The starting design was a nanobody set against the ferredoxin subunit of a bacterial non-heme iron oxygenase. Structures and outcomes alike were computed, so every effect on binding described here is a prediction. Residues are numbered sequentially along each chain, not by an antibody scheme.

Target: MARFVKVADVGEVPPGTVKLVFVEGFPVALYNVEGQVYATDDTCTHDEASMSEGKLTGPVIKCYLHGAEYDVRTGKVLRMPAVAPLNTHAVKVEGKEIWVSLDGQGQGGGSL

Starting nanobody: EVQLVESGGGLVQAGGSLRLSCVASGITVSGKHMAWYRQPPGNERDWVATIVRKTGYYADSVKGRFTVSRDNAKNTLYLQMNSLEPEDTATYYCWDFATKIWGQGTLVTVSS

The predicted pose of the binder on its target:
Amino acid sequence: MARFVKVADVGEVPPGTVKLVFVEGFPVALYNVEGQVYATDDTCTHDEASMSEGKLTGPVIKCYLHGAEYDVRTGKVLRMPAVAPLNTHAVKVEGKEIWVSLDGQGQGGGSL
Amino acid sequence: EVQLVESGGGLVQAGGSLRLSCVASGITVSGKHMAWYRQPPGNERDWVATIVRKTGYYADSVKGRFTVSRDNAKNTLYLQMNSLEPEDTATYYCWDFATKIWGQGTLVTVSS
Repeated sequence: MARFVKVADVGEVPPGTVKLVFVEGFPVALYNVEGQVYATDDTCTHDEASMSEGKLTGPVIKCYLHGAEYDVRTGKVLRMPAVAPLNTHAVKVEGKEIWVSLDGQGQGGGSL
Repeated sequence: EVQLVESGGGLVQAGGSLRLSCVASGITVSGKHMAWYRQPPGNERDWVATIVRKTGYYADSVKGRFTVSRDNAKNTLYLQMNSLEPEDTATYYCWDFATKIWGQGTLVTVSS
């Protein structure tokens, strides 16, 4: 069974924002894309910068250090210098709570 | 080749302090997402602290007592442990989130 851990309340991640959270110490970035919450590793695959400190435009997160861009829904690289995708994580929204599981790759975002 | 080597463990009385070191080779610690975990005797590995850039994040059980930091010139991650309690007895491990490498561990024993 996938193990979910509560990481935030829905109000902590307004639309268009990114929030750093921790799943048993593992740093995860949460992205609110028009009411859908997605999760990836917070570590940029190019330069290990914090993705949560990047700029989110629609579903695209831009790393602050060298400008690598990824689709937060799939982790897919959209712009060099990154070549490896971000790992995505499952998100579940129950009531006002956001839960994340590291046990499997994400299956899309959780609806708010 | 990436290696993480922990040291600084030992026997200490409750209320005492220890500083653990994790010397890295094959990577630089600067700017990396890194963490300390611990494994109490007979138990699973528990999160202690994670450092993201210059900011430390902590498990509730150690907040206010432990501080994670790094010295980029020495390529070393530190864990300052104050006000130690018997429940802090464990083997402490350094972890690098990008390379997914553990150190060998250093034993901390806190006696009352």

The nanobody covered a hydrophobic patch and the acidic loops nearby. Its framework W47 and CDR2 residues T50, V52 and Y57 gathered around the target's F22, while framework Y37 hydrogen-bonded to the backbone of target E24. CDR1 faced the target's D42 and E48, and CDR3 lay along target residues G25 to P27. Each variant was made from the best design so far, called the baseline, and compared with it.

The first variant combined K32Y and H33Y in CDR1 with T50S in CDR2. K32 had rested against target E48. H33 had touched target P27, T43 and S50 and hydrogen-bonded to D42 and the E48 backbone. The binder's T50 had touched target F22 and bonded to the G25 backbone. Introduced together, the replacements were a large setback for predicted binding. No reliable pose emerged; the tyrosines may have crowded the interface, but no single replacement could be blamed.

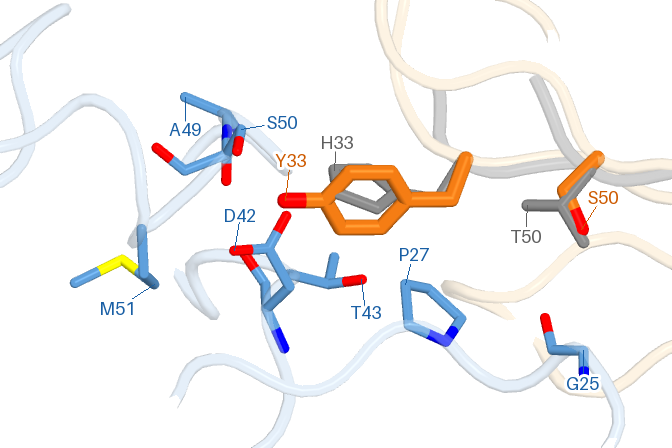
H33Y and T50S overlaid on the earlier pose near target G25, P27 and D42, with old side chains gray, new ones orange and target residues blue. Only one of the repeated predictions is pictured each time, with dashes for its possible hydrogen bonds; the text follows the consensus of the predictions, so the two can differ.

The next variant paired K32Y and H33W, at the same CDR1 contacts, with Y57Q, where the tyrosine had covered target L20 and F22. Scored against the target, it showed a large loss in predicted affinity. Again the binder found no dependable placement, possibly because of the added bulk in CDR1.

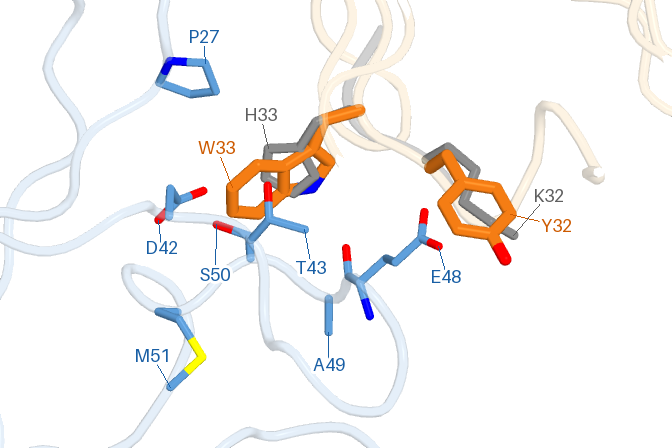
H33W and K32Y overlaid on the earlier pose near target D42, T43 and E48.

F97Y added a hydroxyl to the CDR3 ring that lay on target G25, F26 and P27. Under this replacement, the modelled interface became weaker. The binder shifted, and Y97 touched target F26 and L102 and hydrogen-bonded to D41 and H89. Satisfying the hydroxyl may have cost the original fit.

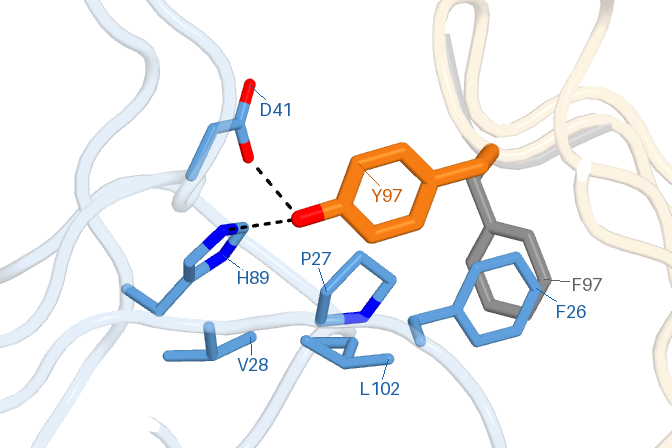
F97Y near target F26, D41 and H89, with the old binder overlaid on the new pose.

F97M put a flexible chain in place of that same ring. It was a setback for predicted binding. M97 kept only target P27. The binder's W95 reached target F26 and its K32 formed a salt bridge with target E48, but these apparently did not make up for the ring.

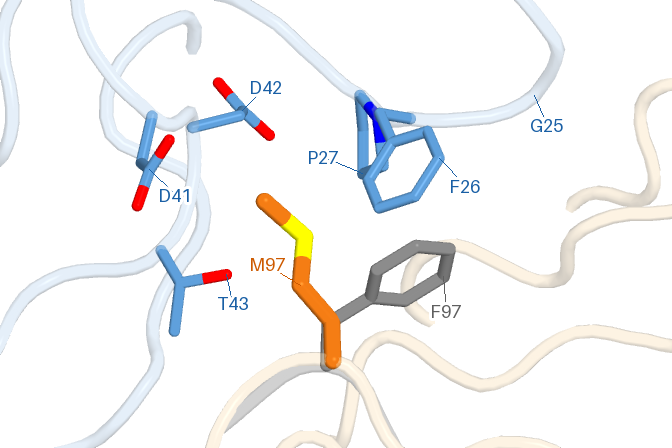
F97M beside target G25, F26 and P27.

H33Q exchanged the histidine between target P27, D42 and S50 for an amide. The computed result was a loss in affinity. Q33 hydrogen-bonded to target D42 and T43, and the K32 salt bridge appeared, but contact with target S50 and the E48 backbone was lost. The site seemed to need histidine's shape as well as its polarity.

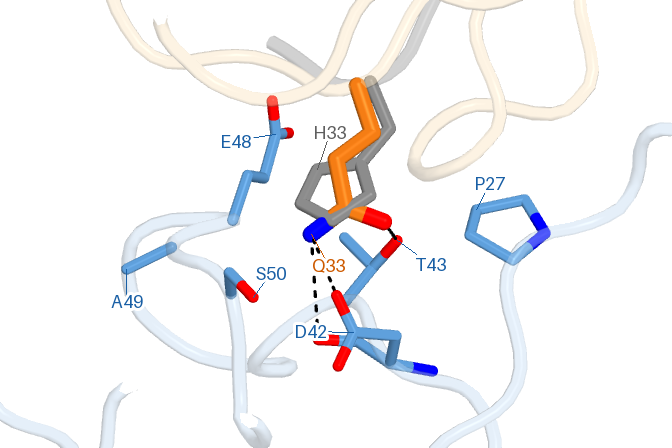
H33Q among target P27, D42, T43 and S50.

R53N in CDR2 came with A98K in CDR3. The arginine had formed a salt bridge with target E53 and a hydrogen bond with Y64; the alanine had touched target E48. With this pair, the predicted interface became stronger, and the variant became the baseline. N53 hydrogen-bonded to target E53, K98 lay against target E48, and the binder's K32 formed its salt bridge. A second lysine near E48 plausibly offset repulsion from the binder's D96, although neither replacement was tested alone.

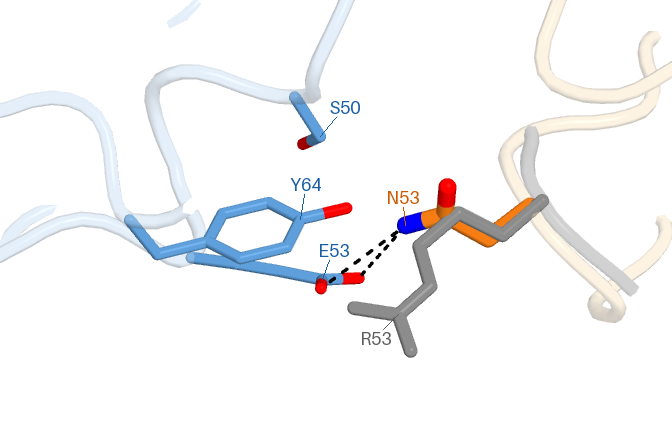
R53N near target S50, E53 and Y64.

W95Y altered a CDR3 residue that had no consistent contact with the target. It was an improvement for predicted binding and was carried forward. Y95 made no lasting contact either, but the binder's K98 gained a hydrogen bond to the backbone of target T45. The smaller ring may have let CDR3 settle differently.

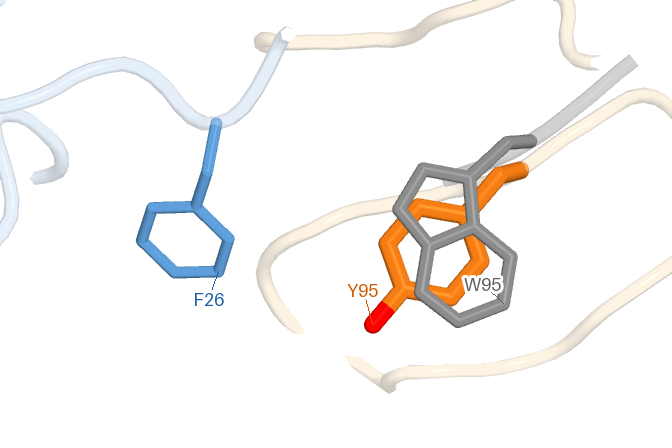
W95Y near target F26.

Y57H shrank the CDR2 ring covering target L20 and F22. The variant showed essentially no change in predicted affinity and was not kept. H57 touched only F22, suggesting that its contact with L20 was dispensable here.

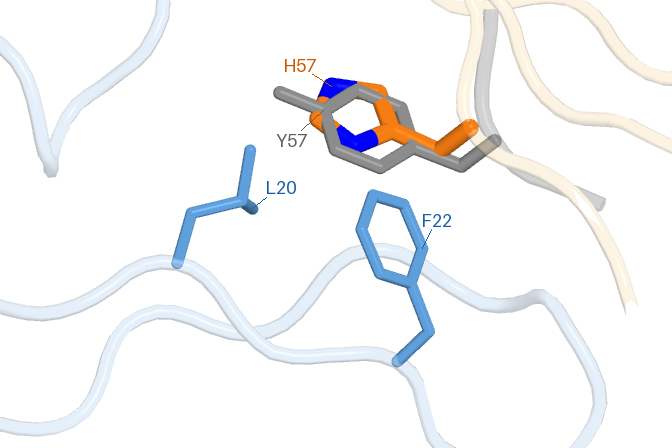
Y57H beside target L20 and F22.

F97V placed a short, branched side chain where phenylalanine had spanned target G25 to P27. The modelled interface became weaker. Like methionine, V97 reached only P27, and in this background it probably left too much of the patch uncovered.

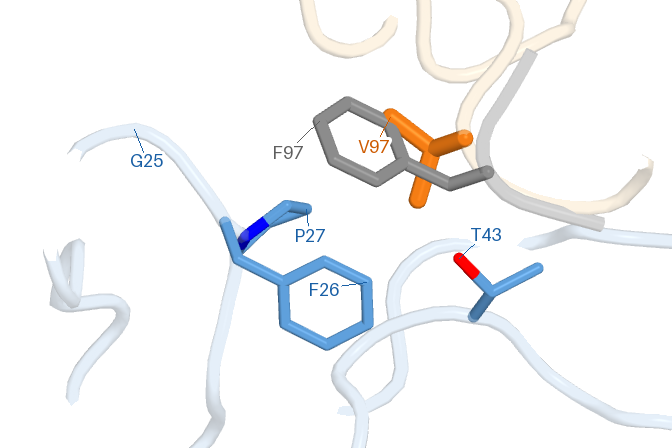
F97V beside target G25, F26 and P27.

G31R, at a CDR1 glycine that grazed target E48, was combined with Y57H over target L20 and F22. Together they were a neutral change for predicted binding, and the baseline stood. R31 only brushed target E48 and L65, with no salt bridge, and H57 again touched just F22. The added charge was apparently too peripheral to help.

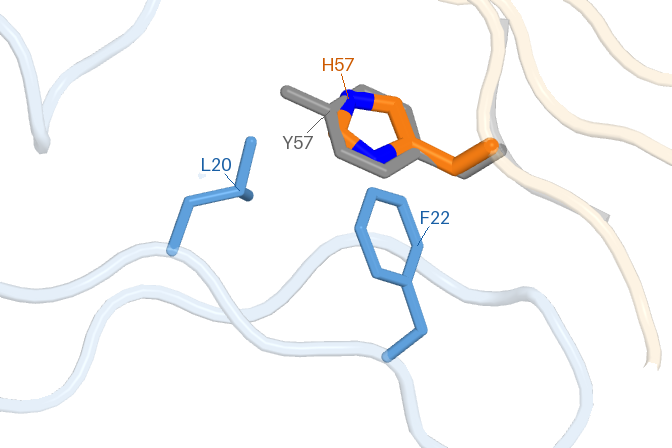
Y57H next to target L20 and F22.

Another variant joined Y57H, Y95W and F97V. In the baseline, Y57 covered target L20 and F22, Y95 had no stable contact, and F97 spanned target G25 to P27. The variant showed a gain in predicted affinity and became the baseline. H57 touched both L20 and F22, W95 packed against F26, and V97 reached F26 and P27. None of these residues had been favored in single comparisons, so the benefit seemed to depend on the combination. Valine may have left room for tryptophan to share F26, though the part played by H57 was not isolated.

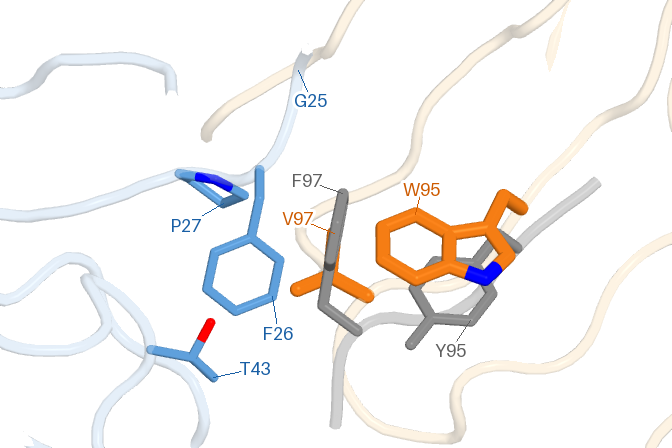
F97V and Y95W near target F26 and P27.

T50A, N53Y and K98P were then made together. The binder's T50 had contacted target F22 and the G25 backbone, its N53 had bonded to target E53, and its K98 had leaned on target E48. The predicted interface became far weaker. No credible pose remained. The variant gave up a hydroxyl, an amide and a positive charge at once, and proline may also have distorted CDR3.

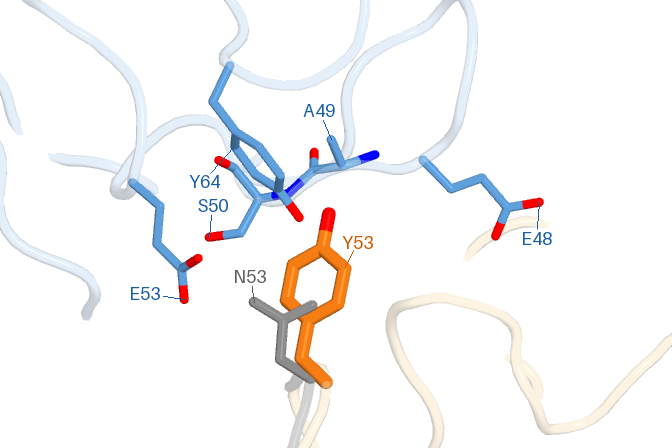
N53Y overlaid on the earlier pose near target S50, E53 and Y64.

H33Y was tried alone, replacing the histidine that touched target P27 and S50 and bonded to D42. It was a large setback for predicted binding. The complex could not be modelled with confidence. Tyrosine was probably too long for this site, which would also fit the earlier variants carrying large rings here.

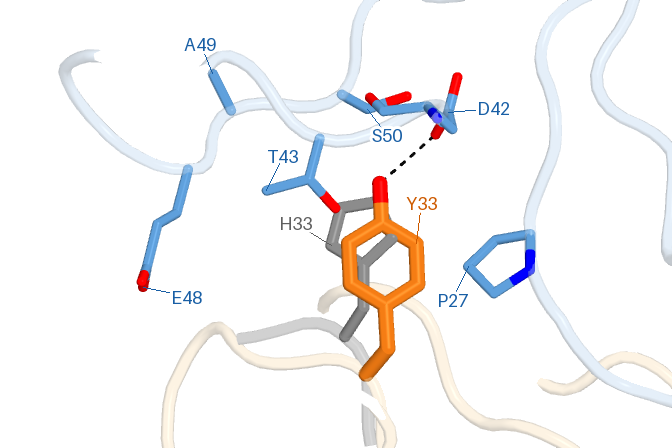
H33Y among target P27, D42, T43 and S50.

G31S, at the edge of target E48, accompanied V97I, where valine sat on target F26 and P27. The variant showed a loss in computed affinity. Both new residues kept those contacts, while the binder's H33 gained target T43 and its K98 formed a salt bridge with target E48. The contacts did not explain the loss.

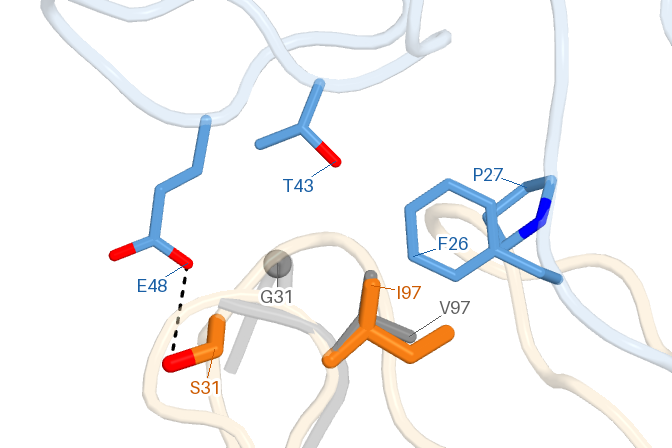
V97I and G31S near target F26, P27 and E48.

G31D and V97P changed the same two positions, along with K100I, whose CDR3 lysine had just brushed target F26. The modelled interface became much weaker. The binder moved: D31 sat close to the like charge of target E48, P97 kept only F26, and I100 had no steady partner. Repulsion and a constrained CDR3 backbone could both have contributed.

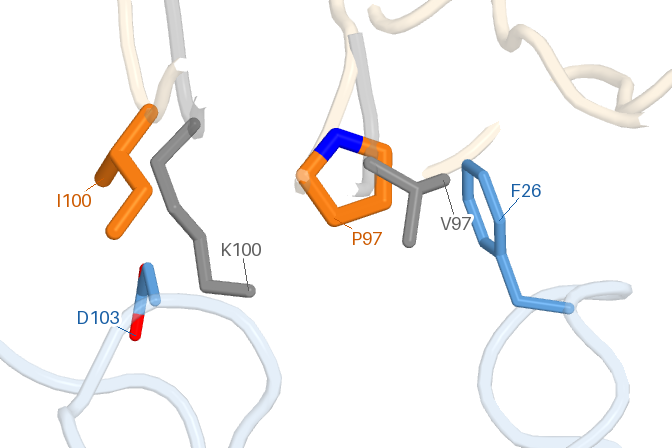
V97P and K100I near target F26 and D103, with the old binder overlaid on the new pose.

V52E and H57L replaced two CDR2 residues on target L20 and F22, while V97F restored the ring at a position touching target F26 and P27. The set was a large setback for predicted binding. No trustworthy pose was found. Burying glutamate against the hydrophobic patch was a likely cause, though it was not tested separately.

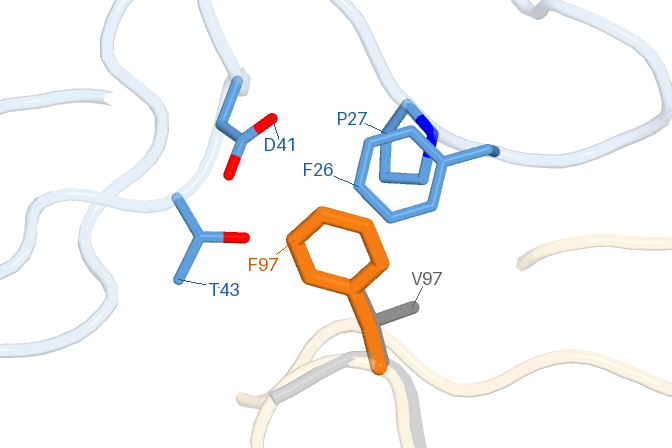
V97F overlaid on the earlier pose near target F26 and P27.

N53Y by itself replaced the binder's asparagine that bonded to target E53. It brought a large loss in predicted affinity. The binder adopted a different pose, with Y53 against target E48. Since both arginine and asparagine had engaged the target's E53, a rigid, bulky ring probably could not reach it in the same way.

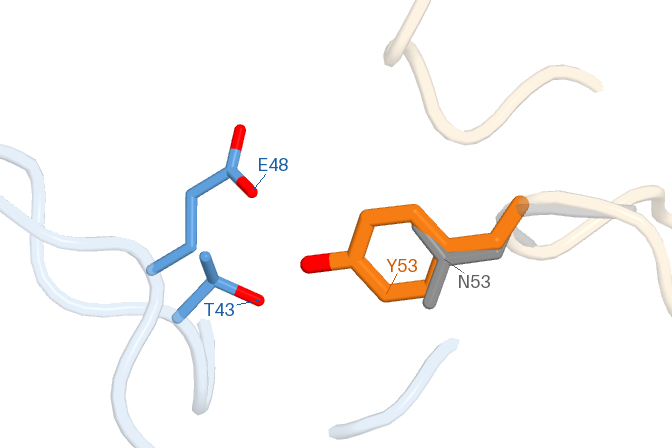
N53Y near target T43 and E48, with the old binder overlaid on the new pose.

The best design overall carried R53N, Y57H, F97V and A98K, with position 95 back at tryptophan. Its modelled interface was confident, and its predicted binding was far better than that of the start.

Final nanobody: EVQLVESGGGLVQAGGSLRLSCVASGITVSGKHMAWYRQPPGNERDWVATIVNKTGHYADSVKGRFTVSRDNAKNTLYLQMNSLEPEDTATYYCWDVKTKIWGQGTLVTVSS

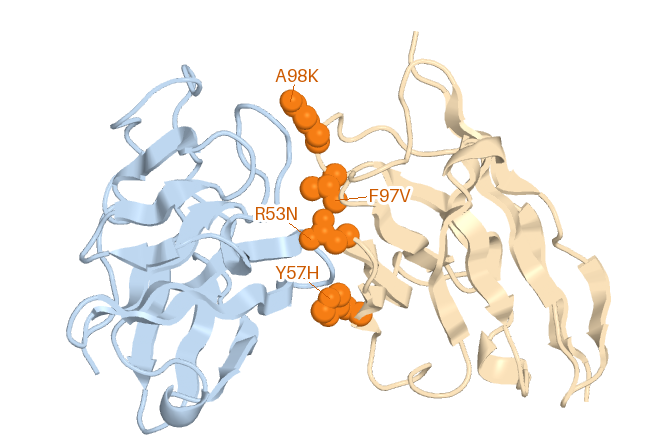
The final complex, with the target pale blue, the binder pale orange and side chains that differ from the start as orange spheres.

For this target, the predictions favored close cover of the hydrophobic patch and well-placed polar partners for the acidic residues. The binder's W47, T50, V52 and a histidine or tyrosine at 57 enclosed target F22, with Y37 and T50 anchoring the adjacent backbone; Y37 and W47 were never varied. Target F26 and P27 were best covered by binder W95 and V97 together, in a design that also had H57, whereas phenylalanine was preferred at 97 in the earlier backgrounds. Target D42 called for histidine at binder position 33. Lysines at binder positions 32 and 98 flanked target E48, and an asparagine at binder position 53 was enough for target E53.

The predictions disfavored large rings or glutamine at binder position 33 and tyrosine at 53 or 97. On the weaker evidence of combined replacements, they also argued against prolines in CDR3, more negative charge near target E48, and an acidic side chain facing target L20 and F22.